# Side-chain replacements in an antibody Fv against a TfoX/Sxy family protein

The target was a TfoX/Sxy family protein from Rhodobacterales, possibly a single domain of it: MSLSDGDIAFAVDLFADLGALTTRKMFGGMCLYHDGTVFALQSSDGRLYLKTKDPIGLFDSQTDQFHNMPYYAVPEDLLDDPDAACAAARTALMALA

The starting Fv, with heavy (HC) and light (LC) chains each numbered sequentially, was: VH: QVQLQQPGAELVKPGASVKLSCKASGYTFTENRMNWVKQRPGQGLEWIGNIYPRNGRTNYNEKFKRKATLTVDTSSSTAYMQLSSLTSDDSAVYYCVRHDPVNPGKVYWGQGTLVTVSA VL: DIVMTQAAPSVSVTPGESVSISCRSSKSLQLRPGRHRLYWFLQRPGQSPQLLIYRGSNRASGVPDRFSGSGSGTAFTLRISRVEAEDVGVYYCLQYSKGRSTFGAGTKLELK

Every structure and outcome here came from computation, and nothing was measured.

## HC K106→F

Replacing HC K106 with phenylalanine was predicted to be severely damaging. This CDR-H3 lysine had only grazed target D60, and the variant could not be placed reliably on the target. So faint a contact hardly explained the loss, although a nearby positive charge may have mattered.

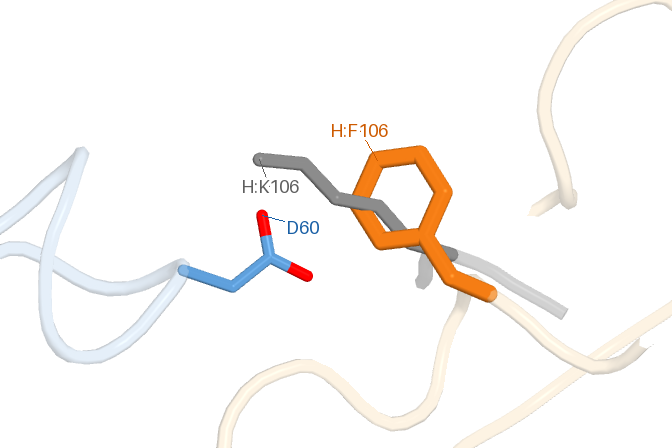
HC K106→F beside target D60, with the old side chain gray, the new one orange and target residues blue. In every panel, a dashed line is a polar contact in that particular model; the text goes by what most predictions agree on, which may be fewer bonds.

## LC R32→Y

With LC R32→Y in CDR-L1, the modelled interface deteriorated. The arginine had formed a salt bridge with target E76, despite lying near target R47. Tyrosine instead hydrogen-bonded to target S61 and rested against T63 and P75, while LC R37 lost its bridge to target D80. The neutral contacts apparently could not make up for the lost charge pairing.

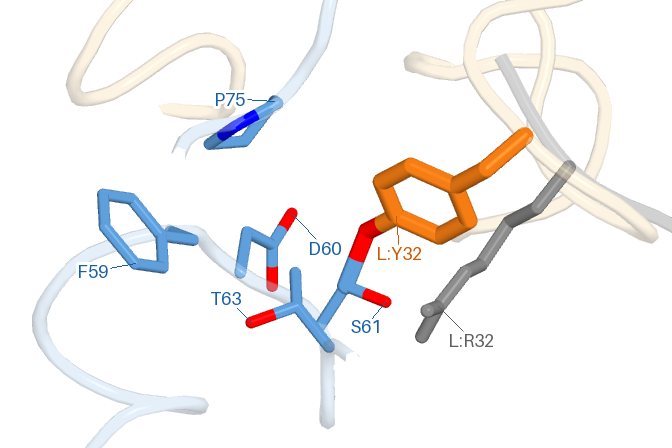
LC R32→Y near target S61, T63 and P75, with the old binder superimposed on the new pose.

## LC L31→F

The LC L31→F variant was far inferior by the score. Leucine in CDR-L1 had nestled against the helical target residues E76 and D77, whereas phenylalanine yielded no dependable binding mode. The rigid ring may have fitted that space poorly.

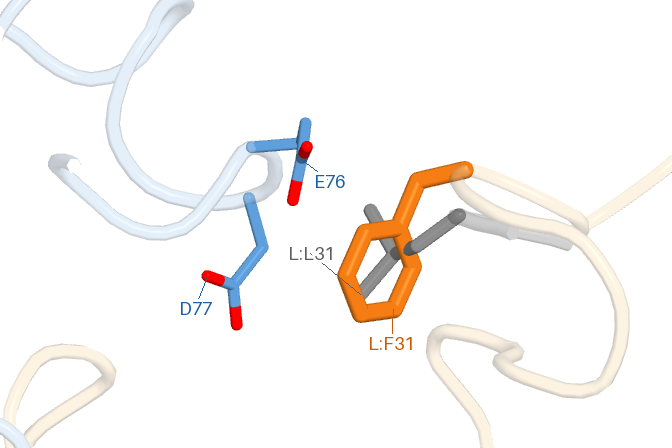
LC L31→F with target E76 and D77.

## LC Y54→F

The framework replacement LC Y54→F improved the modelled interface. Tyrosine had only skimmed target D60, but phenylalanine settled against it. HC K106 also gained a salt bridge to that aspartate, and HC V102 reached target A87 and A88. Removing the hydroxyl perhaps allowed a closer approach. This variant became the parent sequence.

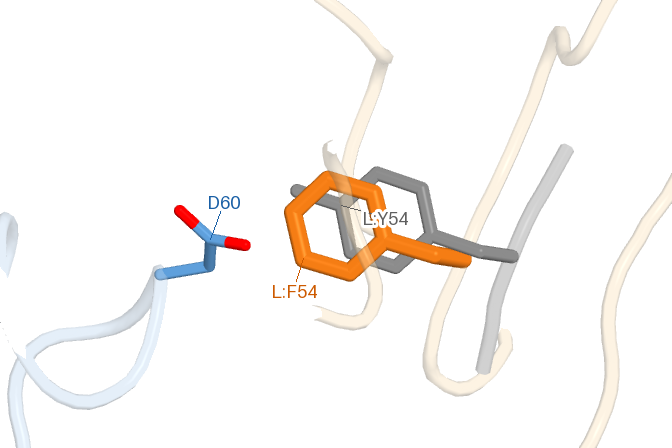
LC Y54→F next to target D60.

## HC N103→L

With HC N103→L in CDR-H3, the Fv was predicted to bind more tightly. Asparagine had made marginal contact with target L58 and D60. Leucine lay against both, plausibly offering L58 a better nonpolar partner, although HC V102 lost touch with target A87. The replacement was carried forward.

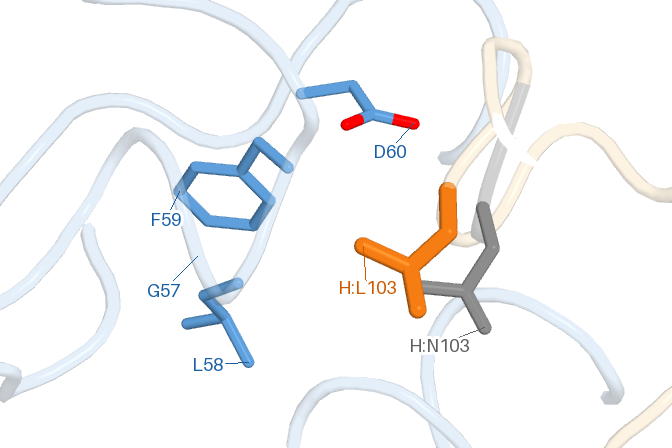
HC N103→L alongside target G57, L58, F59 and D60.

## HC R33→Y

The modelled interface deteriorated sharply with HC R33→Y. This CDR-H1 arginine had formed salt bridges with target D81 and D83. Tyrosine touched and hydrogen-bonded to D81 but could neutralize neither carboxylate, and HC K106 lost its bridge to target D60. Gains elsewhere, including a bridge from HC R57 to target D17, evidently fell short.

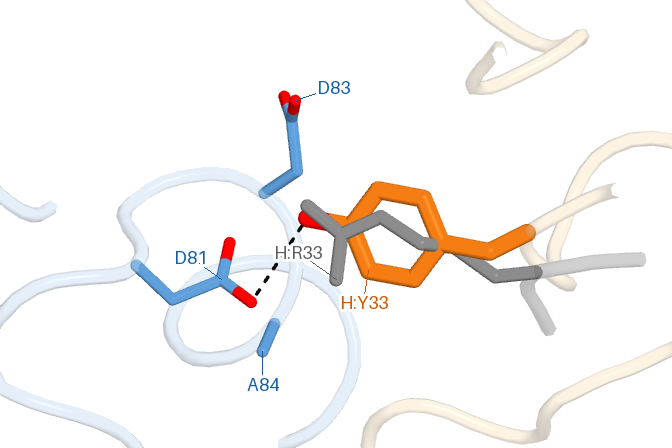
HC R33→Y with target D81, D83 and A84.

## HC G105→Y + LC L31→I

The combination HC G105→Y + LC L31→I was predicted to be highly damaging. The CDR-H3 glycine had made a backbone hydrogen bond to target D60, and the leucine had lain against target E76 and D77. No trustworthy complex emerged. Either tyrosine's bulk or isoleucine's branching near the backbone could have been responsible.

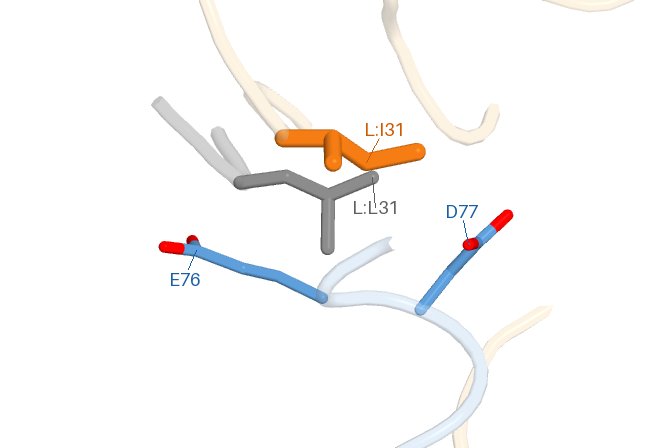
LC L31→I beside target E76 and D77.

## HC Y52→F + HC G105→S

Together, HC Y52→F + HC G105→S proved superior by the score. In CDR-H2, phenylalanine gave up tyrosine's hydrogen bond to the backbone of target D83, but leaned on both D83 and A87. Serine kept the backbone bond to target D60 and added further hydrogen bonding, as suits a small hydroxyl beside a carboxylate.

Elsewhere, HC E31 drew against target A87 and R90, and HC R57 paired with target D17, while HC K106 and LC F54 lost their interactions with target D60. Neither replacement could be credited alone, and both entered the parent sequence.

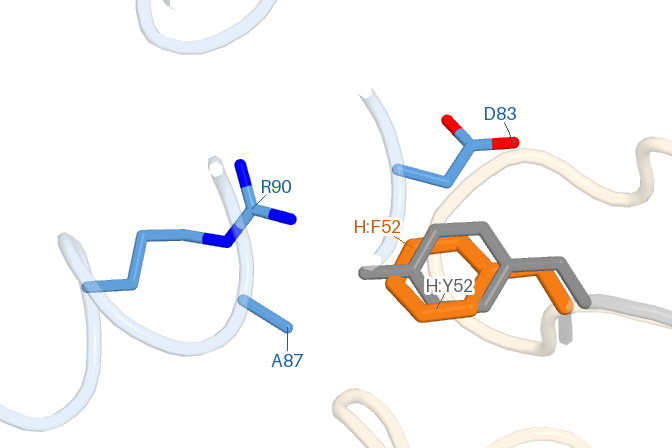
HC Y52→F with target D83, A87 and R90.

## HC E31→R

The charge reversal HC E31→R in CDR-H1 was predicted to weaken binding greatly. Glutamate had touched target A87 and formed a salt bridge with R90, which an arginine would be expected to repel. The Fv adopted a different pose, with the new side chain near target R47, paired with D64 and hydrogen-bonded to the backbone of Q65.

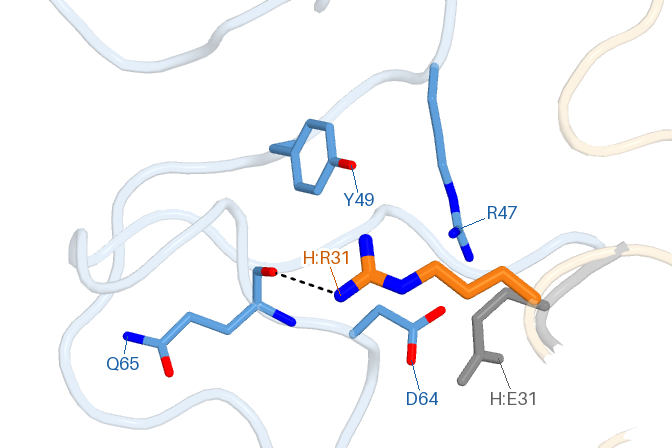
HC E31→R among target R47, Y49, D64 and Q65, with the old binder superimposed on the new pose.

## HC R33→G + HC P104→H

The variant HC R33→G + HC P104→H scored far below the parent sequence. Glycine removed the side chain that had bridged target D81 and D83, and histidine displaced a CDR-H3 proline resting on target D60. No convincing pose was found. The lost charge was a plausible cause, but the proline's share could not be separated.

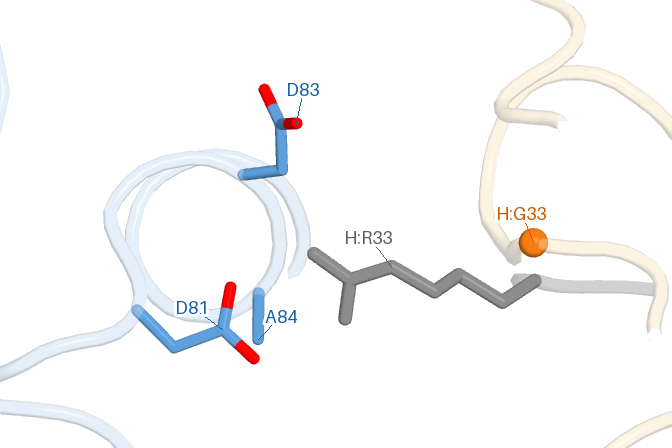
HC R33→G near target D81, D83 and A84, with the variant overlaid on the parent's pose.

## HC P104→K

On its own, HC P104→K made the modelled interface deteriorate markedly. Proline had sat against target D60, whereas lysine lay against target D77 without forming a salt bridge, and HC P101 lost its contact there. Proline's ring may have held CDR-H3 in a shape that a flexible side chain could not maintain.

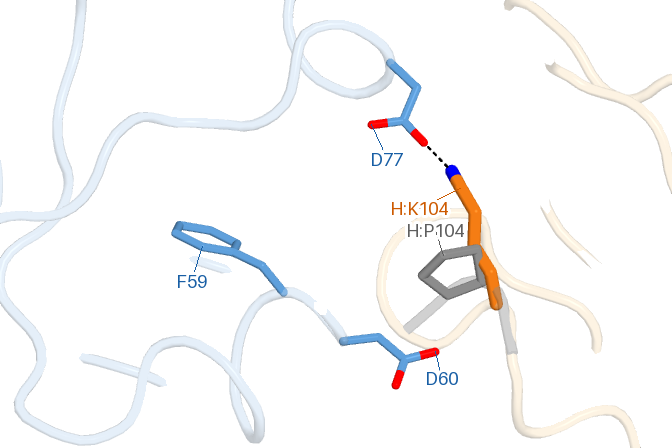
HC P104→K with target F59, D60 and D77.

## HC E31→Y

HC E31→Y was predicted to be strongly damaging. The salt bridge to target R90 disappeared, the pose shifted, and tyrosine merely brushed target D64. HC P101, HC V102 and LC R32 also lost packing contacts, suggesting that the glutamate had helped position the whole Fv.

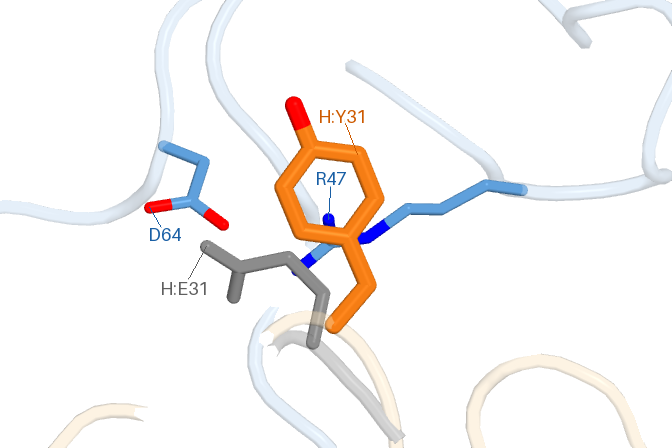
HC E31→Y near target R47 and D64, with the old binder superimposed on the new pose.

## HC E31→V

The Fv bearing HC E31→V was predicted to bind much more weakly, and its placement was uncertain. Valine might suit target A87 but could not pair with R90. With positive, aromatic and small nonpolar replacements all faring badly, the missing carboxylate was the simplest explanation.

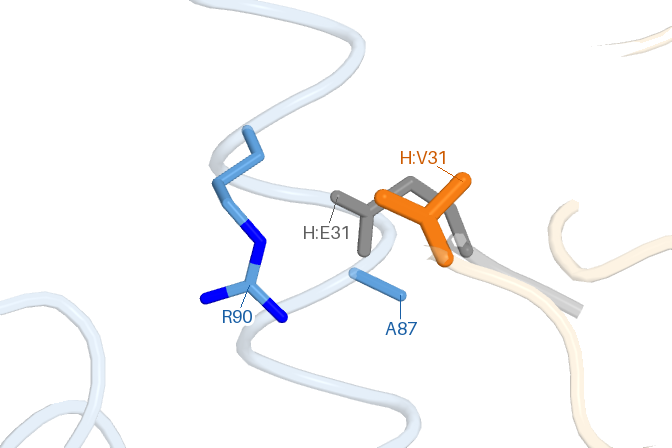
HC E31→V beside target A87 and R90, with the variant overlaid on the parent's pose.

## HC F52→D

By the score, HC F52→D was greatly inferior. The ring had covered target D83 and A87, and without it no reliable complex was obtained. Aspartate probably both removed that packing surface and brought a negative charge toward target D83.

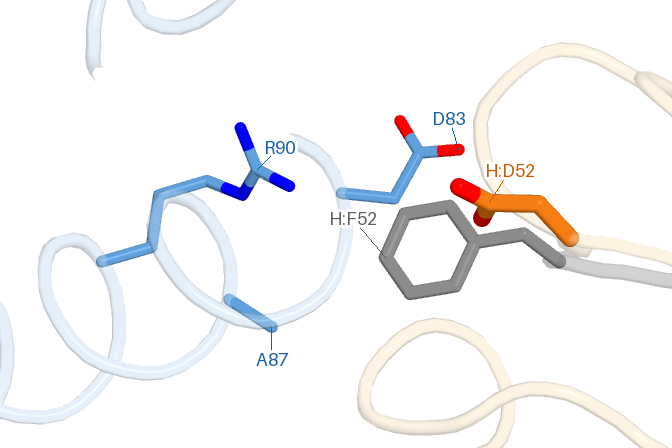
HC F52→D near target D83, A87 and R90, with the variant overlaid on the parent's pose.

## LC R35→K + LC R55→Y

The pair LC R35→K + LC R55→Y was predicted to be tolerated, with essentially no change. Lysine preserved the CDR-L1 salt bridge to target E76. In CDR-L2, tyrosine traded arginine's bond to target S61 and bridge to D77 for hydrogen bonding and packing with D77. LC R37 gained a bridge to that aspartate, perhaps compensating. The parent sequence was retained.

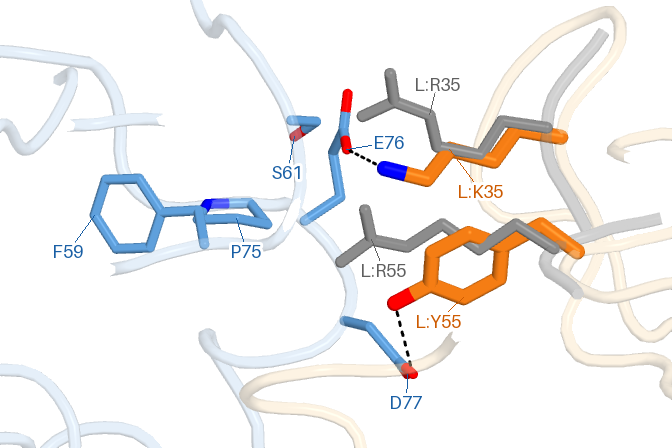
LC R35→K + LC R55→Y with target F59, S61, P75, E76 and D77.

## HC R54→K

The modelled interface was practically unchanged by HC R54→K in CDR-H2. Like arginine, lysine lay against target R90, so both the packing and the proximity of positive charges persisted. The replacement was not kept.

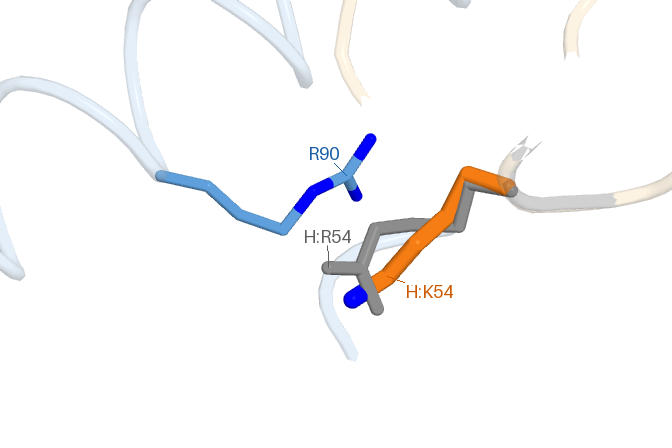
HC R54→K next to target R90.

## HC R54→D + HC S105→K

Combining HC R54→D + HC S105→K was predicted to be very damaging. Aspartate might have complemented target R90, and lysine target D60, yet no credible pose resulted. Lost packing on R90 or the loss of serine's compact hydrogen bonding to D60 could have been the cause.

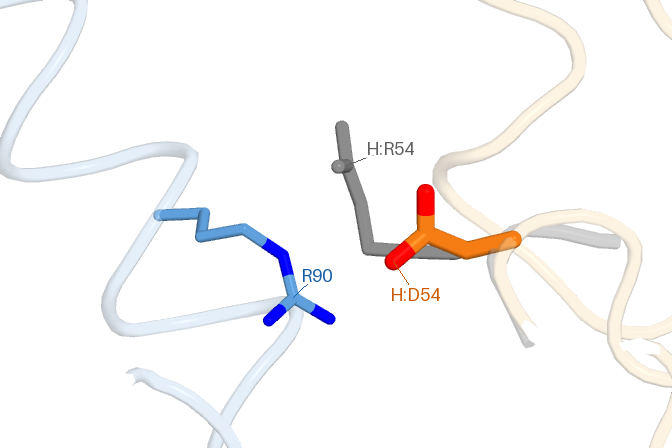
HC R54→D beside target R90, with the variant overlaid on the parent's pose.

## The final design

The best design carried HC Y52→F + HC N103→L + HC G105→S + LC Y54→F. It was far superior to the start by the score, and its interface was predicted with confidence.

Its sequence was: VH: QVQLQQPGAELVKPGASVKLSCKASGYTFTENRMNWVKQRPGQGLEWIGNIFPRNGRTNYNEKFKRKATLTVDTSSSTAYMQLSSLTSDDSAVYYCVRHDPVLPSKVYWGQGTLVTVSA VL: DIVMTQAAPSVSVTPGESVSISCRSSKSLQLRPGRHRLYWFLQRPGQSPQLLIFRGSNRASGVPDRFSGSGSGTAFTLRISRVEAEDVGVYYCLQYSKGRSTFGAGTKLELK

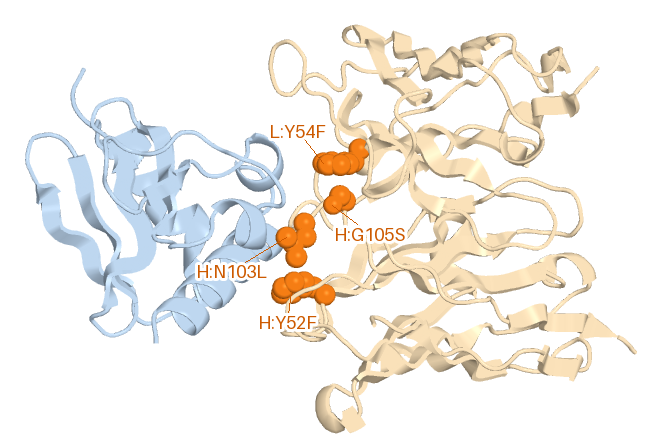
The whole final complex, with the target pale blue, the binder pale orange and side chains that differ from the start as orange spheres.

## What the predictions favored

On this largely acidic surface, the predictions favored positive side chains: HC R33 at target D81 and D83, HC R57 at target D17 and D83, and LC R32 and R35 at target E76. LC R37 and R55 met target D80 and D77. Lysine at LC 35 and tyrosine at LC 55 were tolerated together. The basic target residue R90 called for a negative partner, HC E31, with either arginine or lysine acceptable at HC 54.

Around these charges, the models preferred close packing: phenylalanine at HC 52 over target D83 and A87, HC P101 and V102 against target L78, and LC L31 against target E76 and D77. Near target D60 they favored HC L103, P104 and S105, along with phenylalanine at LC 54.

The replacements to avoid were those removing the charge of HC E31, HC R33 or LC R32, phenylalanine at HC 106 or LC 31, aspartate at HC 52 and lysine at HC 104. Long or bulky residues at HC 105 were also suspect, though tested only in combination. Proximity to a target carboxylate did not by itself make a new lysine advantageous in the predictions.